Client: What is the target, and where is its site?

Consultant: It is a DUF2147 domain-containing protein from Bacteroidota. The site spans helix, strand and loop, mixing aromatic and charged side chains. The binder is an antibody Fv, and all complexes and outcomes here are computed, not measured.

Client: The target sequence is: MKYILLIALTFLFATQTRSHAKTLHTGSHVFTIQWISFNKASPGSVSIKSLGEDEYSIEGGQTDPATKEYVTIKGTFLDKGYTLKFNGRILSKINTINGGRPCERTGLSIFKATGTRKYWRLQQMLNCDGETTDYIDIFF

The starting binder, our first baseline, is: VH: QVQLVQSGAELKKPGASVKLSCKASGYDFEDDRISWVKQATGQGLEWIGEIHTGEGKTYYNEKFKGRATLTADKSTSTAYMELRSLRSEDSAVYFCARWDPDDNKEIWGTGTTVTVSS VL: DIQMTQSPSSLSASVGDRVTITCKASDHIRKGLAWYQQKPGQAPRLLISGAGNLQTGVPSRFSGSGTGKDYTLTISSLQPEDFATYYCQQRYINKHTFGGGTKVEIK

Folding the sequences together gives this model.
């Protein structure tokens, strides 16, 4: 009897653990672009606040003080679990990419979380230069 | 476990086409990139291209652009590479790889041998 | 496109030796560099990404360094299982070209 109960609880924990990987909490989240992280600079952060139902506001960024490189995000998103449907502005400036000019993504964007990853990743990955890929991540 | 299962060996004549498959299991197929890599016998690795399986965006090595086509079928979690107008120098092992910039999740298939001979 | 020039093309070494392999990019790749190990009849194995980030399960005798155009893989004390061919790959621009490879053989 004791061992049968443990087996049942183990299955419940497994299913609950996977579903929790997609549960959004409000407050501070880590936010990064890989180019700045490759410099070993500190992770960035965003503030996520509820706007009611499945809608949230998000604002913040990552900056490397040594290089002046940055990524920023400001707007709103709909939380669809594995997918965040974002509307707003994402701006990045990486000194060796896009000629060092800012790259702006304004309007609708999608962030996706998959598998065992601990973040939602921007799906509009191609940089403004048309040849490099940006990994812009909102961590759980 | 995460696995990439590649289709079996192919024997083709010059001028034919081949379509290789790479079936993914053990992870969410739409969240990654599938890269294709050529290795002729006794030769180095040559990147063919990659497909972002979620949105279907593709990137190609210029040497293969116009002859190679990368596709993905989300319903079967299978990536495909079609190579047209085959030549003898296309004889090689073709690998697919699940590329993940987070480093701990790159998995390679065991390869498919393609032999092009008259 | 960015060409990757890898050297040497081959080398002979003994167990315990320090081995250094270099890879030069034709353009600045901002540490967008990976190192692979491949044994005969096997698929390549990722060792290092981001020029210096060691993959889980790869022994600490492997290390990578470099910036700009010039990158190095070092094996601090060669072991019997390290006799293989090593490749670099740039991942900075989306056309992810490989170096020509370095075969490490038993002396």
């Amino acid at each position: 009897m004791k061992y049968i109960l443990l087996i049942a609880l183990t299955f419940l924990f497994a299913t609950q653990t996977r579903s929790h990987a997609k549960t959004l909490h409000t407050g501070s989240h880590v936010f990064t672009i890989q180019w700045i992280s490759f410099n070993k600079a500190s992770p960035g952060s965003v503030s996520i606040k509820s706007l009611g139902e499945d809608e949230y506001s998000i604002e913040g960024g990552q900056t490397d003080p040594a290089t002046k490189e940055y990524v920023t995000i400001k707007g709103t998103f709909l939380d669809k679990g594995y997918t965040l449907k974002f509307n707003g502005r994402i701006l990045s400036k990486i000194n060796t990419i896009n000629g060092g000019r800012p790259c702006e993504r304004t309007g609708l964007s999608i962030f996706k979380a998959t598998g065992t990853r601990k973040y939602w990743r921007l799906q509009q990955m191609l940089n403004c230069d048309g040849e490099t890929t940006d990994y812009i991540d909102i961590f759980f | 476990q995460v696995q990439l299962v590649q289709s079996g060996a192919e024997l083709k004549k010059p001028g034919a086409s081949v379509k290789l498959s790479c079936k993914a299991s053990g992870y969410d197929f739409e969240d990654d990139r599938i890269s294709w890599v050529k290795q002729a016998t006794g030769q180095g690795l040559e990147w063919i291209g990659e497909i972002h399986t979620g949105e279907g965006k593709t990137y190609y090595n210029e040497k293969f652009k116009g002859r190679a086509t990368l596709t993905a079928d989300k319903s079967t979690s299978t990536a495909y590479m079609e190579l047209r107008s085959l030549r003898s120098e296309d004889s090689a092992v073709y690998f697919c790889a699940r590329w993940d910039p987070d480093d701990n999740k790159e998995i390679w298939g065991t390869g498919t041998t393609v032999t092009v001979s008259s | 496109d960015i060409q990757m020039t890898q050297s040497p093309s081959s080398l002979s070494a003994s167990v315990g030796d320090r081995v250094t392999i270099t890879c030069k990019a034709s353009d600045h790749i901002r540490k967008g560099l990976a190192w692979y190990q491949q044994k005969p009849g096997q698929a390549p194995r990722l060792l290092i990404s981001g020029a210096g980030n060691l993959q889980t399960g790869v022994p600490s005798r492997f290390s990578g360094s470099g910036t700009g155009k010039d990158y190095t893989l070092t094996i601090s004390s060669l072991q019997p299982e390290d006799f293989a061919t090593y490749y670099c790959q740039q991942r900075y621009i989306n056309k992810h070209t490989f170096g020509g490879g370095t075969k490490v053989e038993i002396k």

Consultant: Numbering is sequential along each chain. Residues marked heavy or light are the binder's; the rest are the target's.

Client: Heavy Arg33 in CDR-H1 hydrogen-bonds to Tyr135 and packs against it. Light Tyr92 in CDR-L3 rests on Trp35 and Ile97 and bonds to Thr96's backbone. Is heavy R33Y with light Y92M bad news for binding?

Consultant: Yes, very bad news in the prediction. No reliable pose emerges, and either edit could be responsible.

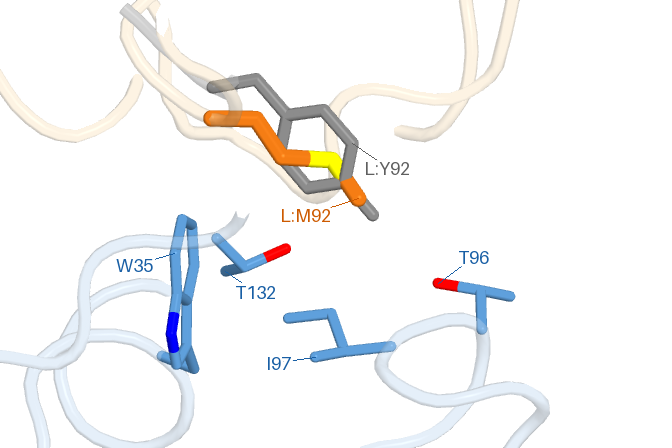
Light Y92M near Trp35, Thr96 and Ile97, with the old side chain gray, the new orange and target residues blue. In every panel, a dashed line is a polar contact in that particular model; a bond that most other predictions lack is treated as absent in the text.

Client: Is heavy R33L, replacing that Tyr135 partner alone, a stronger binder?

Consultant: No, it is predicted to be far weaker, without a dependable pose. Leucine is uncharged and cannot donate a side-chain hydrogen bond, so this spot probably needs polarity.

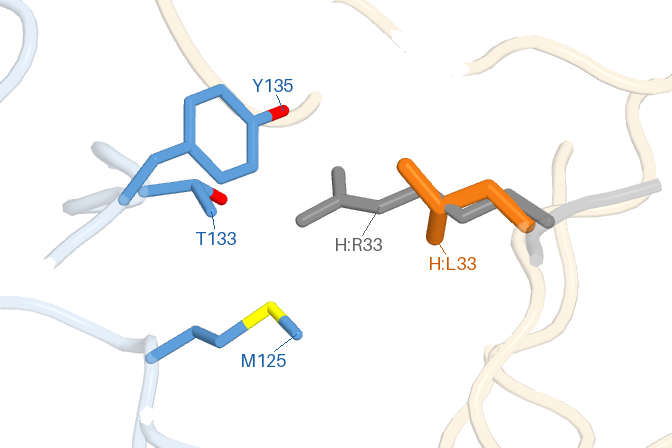
Heavy R33L laid onto the baseline pose, near Met125, Thr133 and Tyr135.

Client: In CDR-L3, light Ile93 lies against Glu131, while light Lys95 has no lasting contact. After light I93P and K95R, does the binder attach better?

Consultant: No, it is modelled to attach far less well, with no clear placement. Proline may distort the loop, though neither edit is isolated.

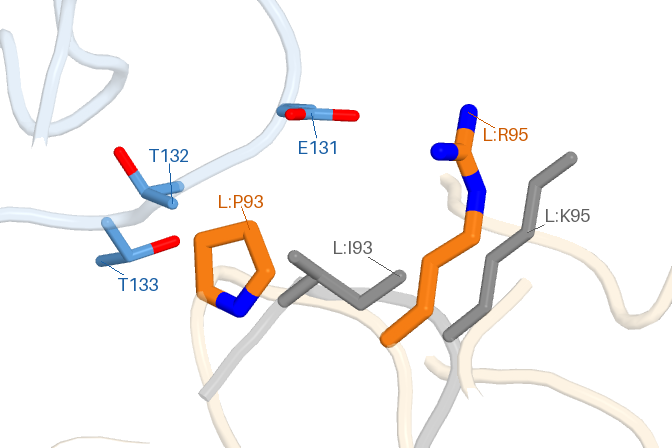
Light I93P and K95R laid onto the baseline pose, near Glu131, Thr132 and Thr133.

Client: Light Gly32 in CDR-L1 makes no regular contact. Is light G32Q bad news?

Consultant: No, the prediction is very good news, and this becomes the baseline. The glutamine packs against Trp35 and Phe38, probably covering aromatic surface that glycine leaves bare. Heavy Asp31 also gains contact with Arg117.

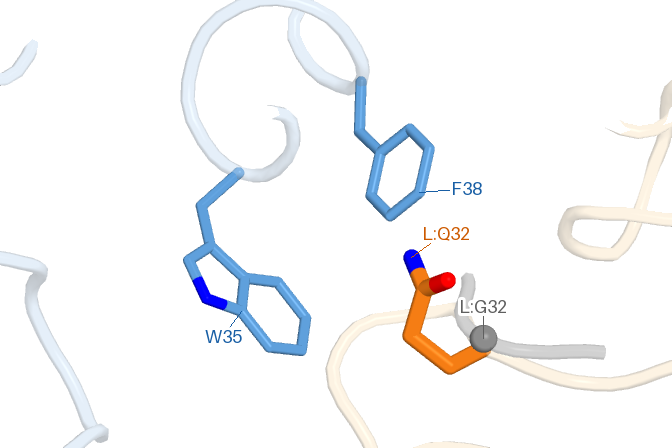
Light G32Q beside Trp35 and Phe38.

Client: Light Asn94 in CDR-L3 hydrogen-bonds to Glu131's backbone and to Thr133, and nestles against Glu131 and Thr132. Is light N94K a stronger binder?

Consultant: No, it is expected to be much weaker, and its pose is uncertain. Long, charged lysine probably cannot reproduce the short amide's close hydrogen bonding.

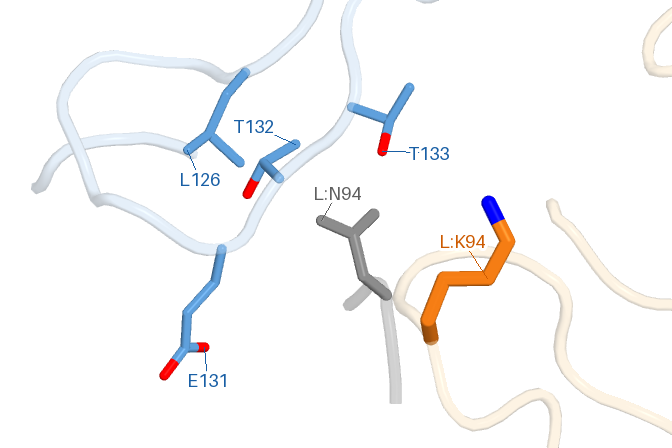
Light N94K near Leu126, Glu131, Thr132 and Thr133.

Client: With light N94Y replacing that same asparagine, does it attach better?

Consultant: No, far less well by prediction, again without a trustworthy pose. Tyrosine can hydrogen-bond, but its ring is probably too bulky here.

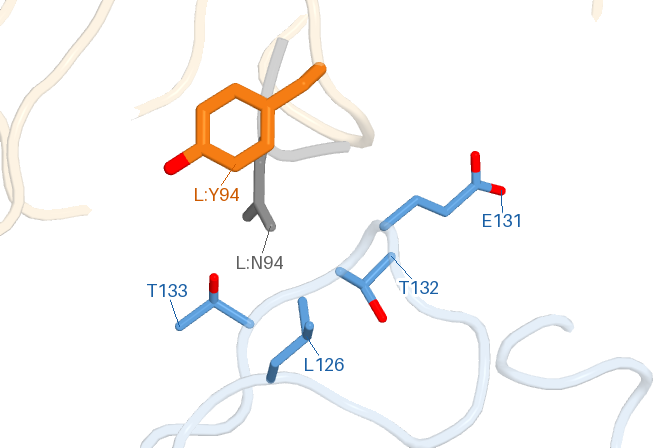
Light N94Y laid onto the baseline pose, near Leu126, Glu131, Thr132 and Thr133.

Client: In the baseline, heavy Arg33 hydrogen-bonds to both Thr133 and Tyr135. Is heavy R33H bad news?

Consultant: No, neither good nor bad in the model, so the baseline stays. Histidine packs against Tyr135 without those bonds. Arg117 trades its salt bridge with heavy Asp100 for one with heavy Glu55, and such rearrangements may compensate.

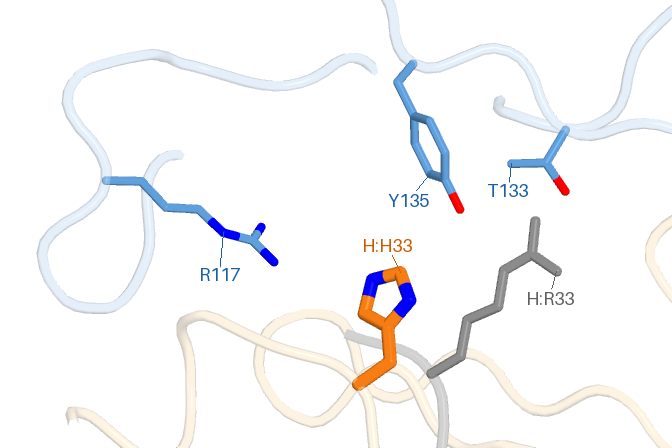
Heavy R33H near Arg117, Thr133 and Tyr135.

Client: Is heavy R33K, replacing the same arginine, a stronger binder?

Consultant: No, it is predicted to bind about as well and is not kept. Lysine only grazes Tyr135, and Arg117 switches partners in the same way. Since histidine and lysine serve where leucine does not, polar, nitrogen-bearing side chains seem to matter more than any particular bond.

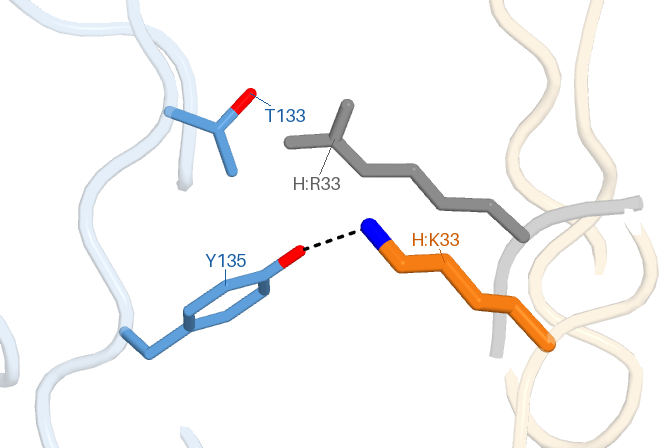
Heavy R33K near Thr133 and Tyr135.

Client: Heavy Pro101 in CDR-H3 sits against Tyr135. Light Arg30 in CDR-L1 lies on Trp35, salt-bridges Glu69 and bonds to Asn95's backbone. After heavy P101Y and light R30I, does it attach better?

Consultant: No, computed attachment is far poorer, with no convincing pose. Isoleucine cannot make arginine's polar links, and replacing proline may loosen CDR-H3, but their effects cannot be separated.

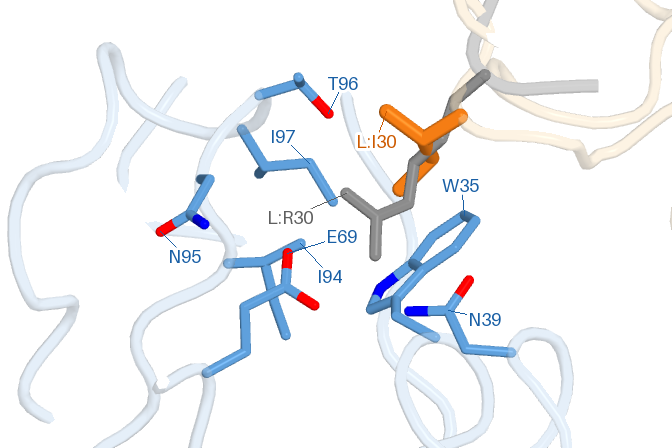
Light R30I near Trp35, Glu69, Asn95 and Thr96.

Client: Heavy Asp28 in CDR-H1 touches Thr114, and light Ile93 touches Glu131. Is heavy D28T with light I93K bad news?

Consultant: No, it is predicted good news, and both enter the baseline. The lysine keeps the packing and adds a salt bridge to Glu131. The threonine has no stable contact, while heavy Glu30 engages Thr114 and Gly115. The charge pairing is a plausible reason, but neither edit earns credit alone.

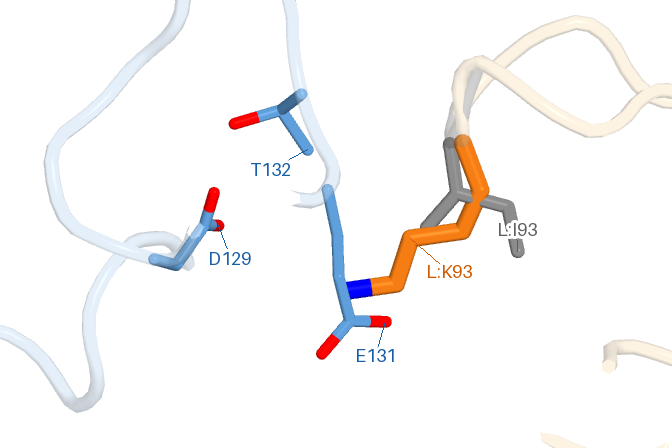
Light I93K near Asp129, Glu131 and Thr132.

Client: Heavy Asn104 in CDR-H3 has no persistent contact. Is heavy N104Q a stronger binder?

Consultant: No, modelled binding is about equal, so the baseline stands. The slightly longer amide finds no partner either.

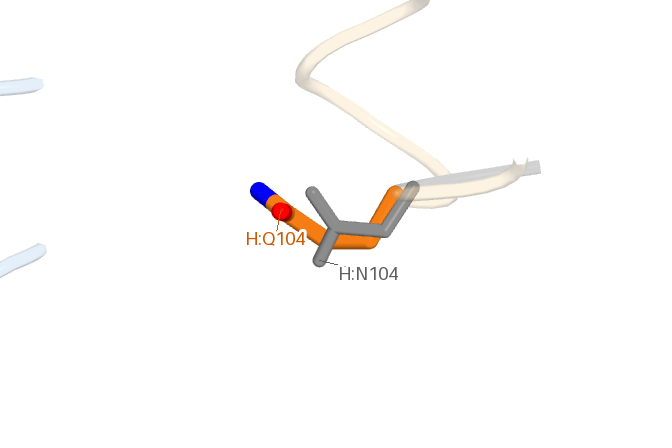
Heavy N104Q, with no target residue close enough to draw.

Client: Heavy Tyr59 in CDR-H2 brushes Leu126, and light Asn94 holds the stretch from Glu131 to Thr133. After heavy Y59D and light N94H, does it attach better?

Consultant: No, it is expected to attach much less well, with no settled pose. Losing the asparagine is the likely cause, given the lysine and tyrosine results, though the aspartate may contribute.

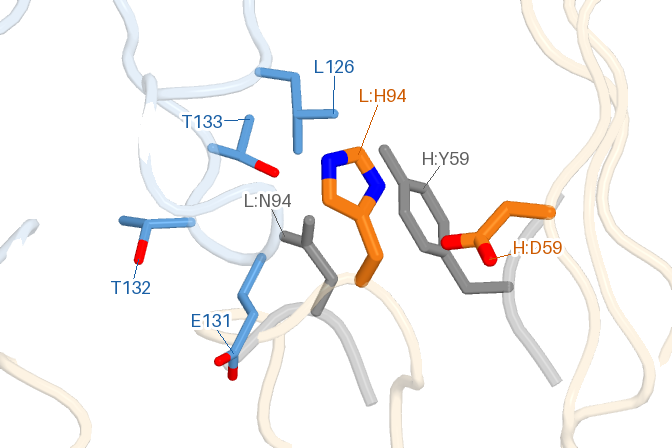
Light N94H and heavy Y59D near Leu126, Glu131, Thr132 and Thr133.

Client: Light Tyr92 packs against Trp35 and Ile97 and hydrogen-bonds to Thr96. Is light Y92F bad news?

Consultant: No, good news by prediction, and it joins the baseline. Phenylalanine keeps the packing and gives up the Thr96 bonds. Perhaps those bonds do not repay the cost of stripping water from the hydroxyl.

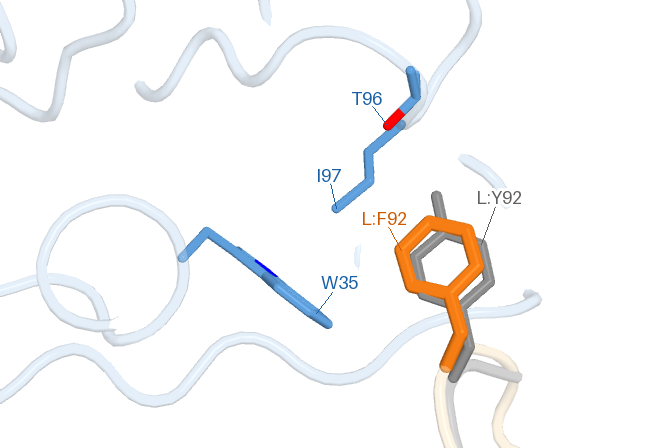
Light Y92F near Trp35, Thr96 and Ile97.

Client: Heavy Gly56 in CDR-H2 has no consistent contact. Is heavy G56D a stronger binder?

Consultant: No, it is computed to bind about as well and is left out. The aspartate also finds no partner, probably facing solvent.

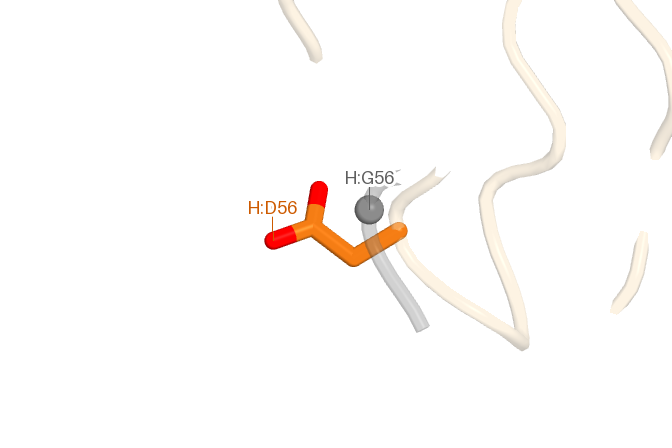
Heavy G56D, with no target residue within drawing range.

Client: Heavy Gly54, in the same loop, also lacks a regular contact. After heavy G54V together with G56D, does it attach better?

Consultant: No, about as before in the model, so neither is kept. Valine packs against Gln123 and Met125, but light Asn94 loses a bond to Thr133's backbone, which may offset that gain.

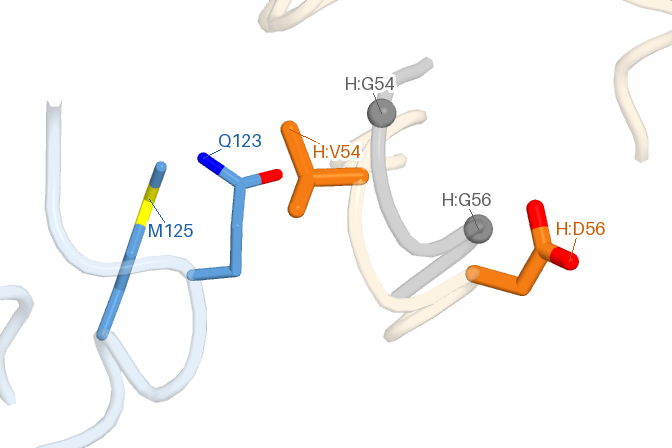
Heavy G54V and G56D, with Gln123 and Met125.

Client: Heavy His52 in CDR-H2 just skims Thr133. Is heavy H52E bad news?

Consultant: No, the prediction is neither good nor bad, and the baseline holds. Glutamate makes no lasting contact, suggesting that the histidine's touch contributes little.

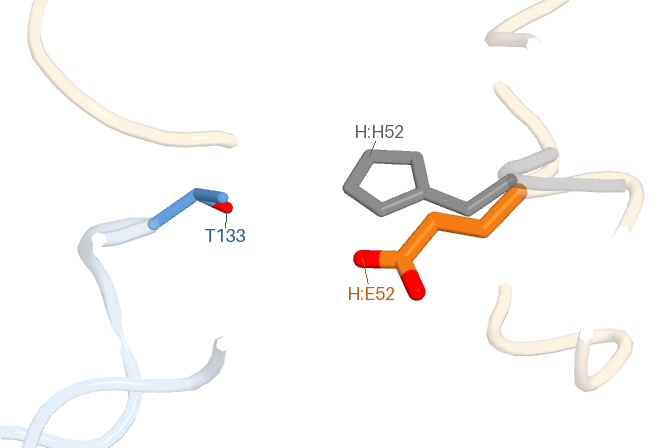
Heavy H52E near Thr133.

Client: Which candidate is best overall?

Consultant: The one carrying heavy D28T and light G32Q, I93K and Y92F. It is predicted to bind far better than the start, with a confidently modelled interface.

Its sequence is: VH: QVQLVQSGAELKKPGASVKLSCKASGYTFEDDRISWVKQATGQGLEWIGEIHTGEGKTYYNEKFKGRATLTADKSTSTAYMELRSLRSEDSAVYFCARWDPDDNKEIWGTGTTVTVSS VL: DIQMTQSPSSLSASVGDRVTITCKASDHIRKQLAWYQQKPGQAPRLLISGAGNLQTGVPSRFSGSGTGKDYTLTISSLQPEDFATYYCQQRFKNKHTFGGGTKVEIK

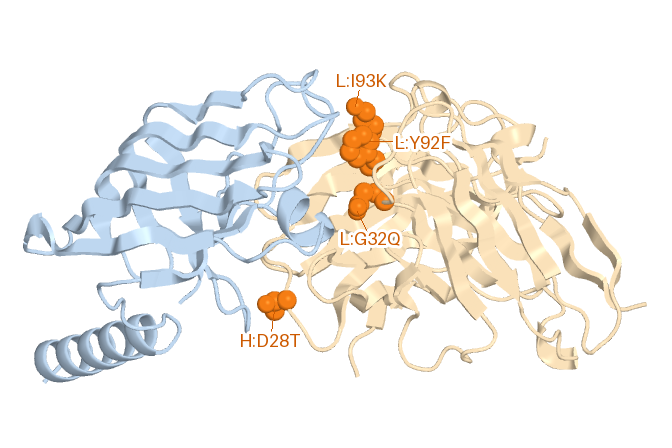
The whole final complex, target pale blue and binder pale orange, with side chains that differ from the start as orange spheres.

Client: What does this target want from a binder?

Consultant: The predictions favor covering Trp35, Phe38 and Ile97 with glutamine at light 32 and phenylalanine at light 92, alongside light Arg30, which also pairs with Glu69. They favor keeping light Asn94 against Glu131 to Thr133. Lysine at light 93 suits the acidic Glu131, though its benefit is not isolated and the final model shows packing without the salt bridge.

On the heavy chain, they favor arginine, histidine or lysine at 33 near Tyr135. The best model also keeps heavy Pro101 on Tyr135, with heavy Asp100 and Asp102 meeting Arg117 and Arg121.

They argue against leucine at heavy 33 and larger residues at light 94. On evidence from paired edits only, they also discourage proline at light 93 and replacing light Arg30 or heavy Pro101. The substitutions tried at heavy 52, 54, 56 and 104 bring no clear predicted gain.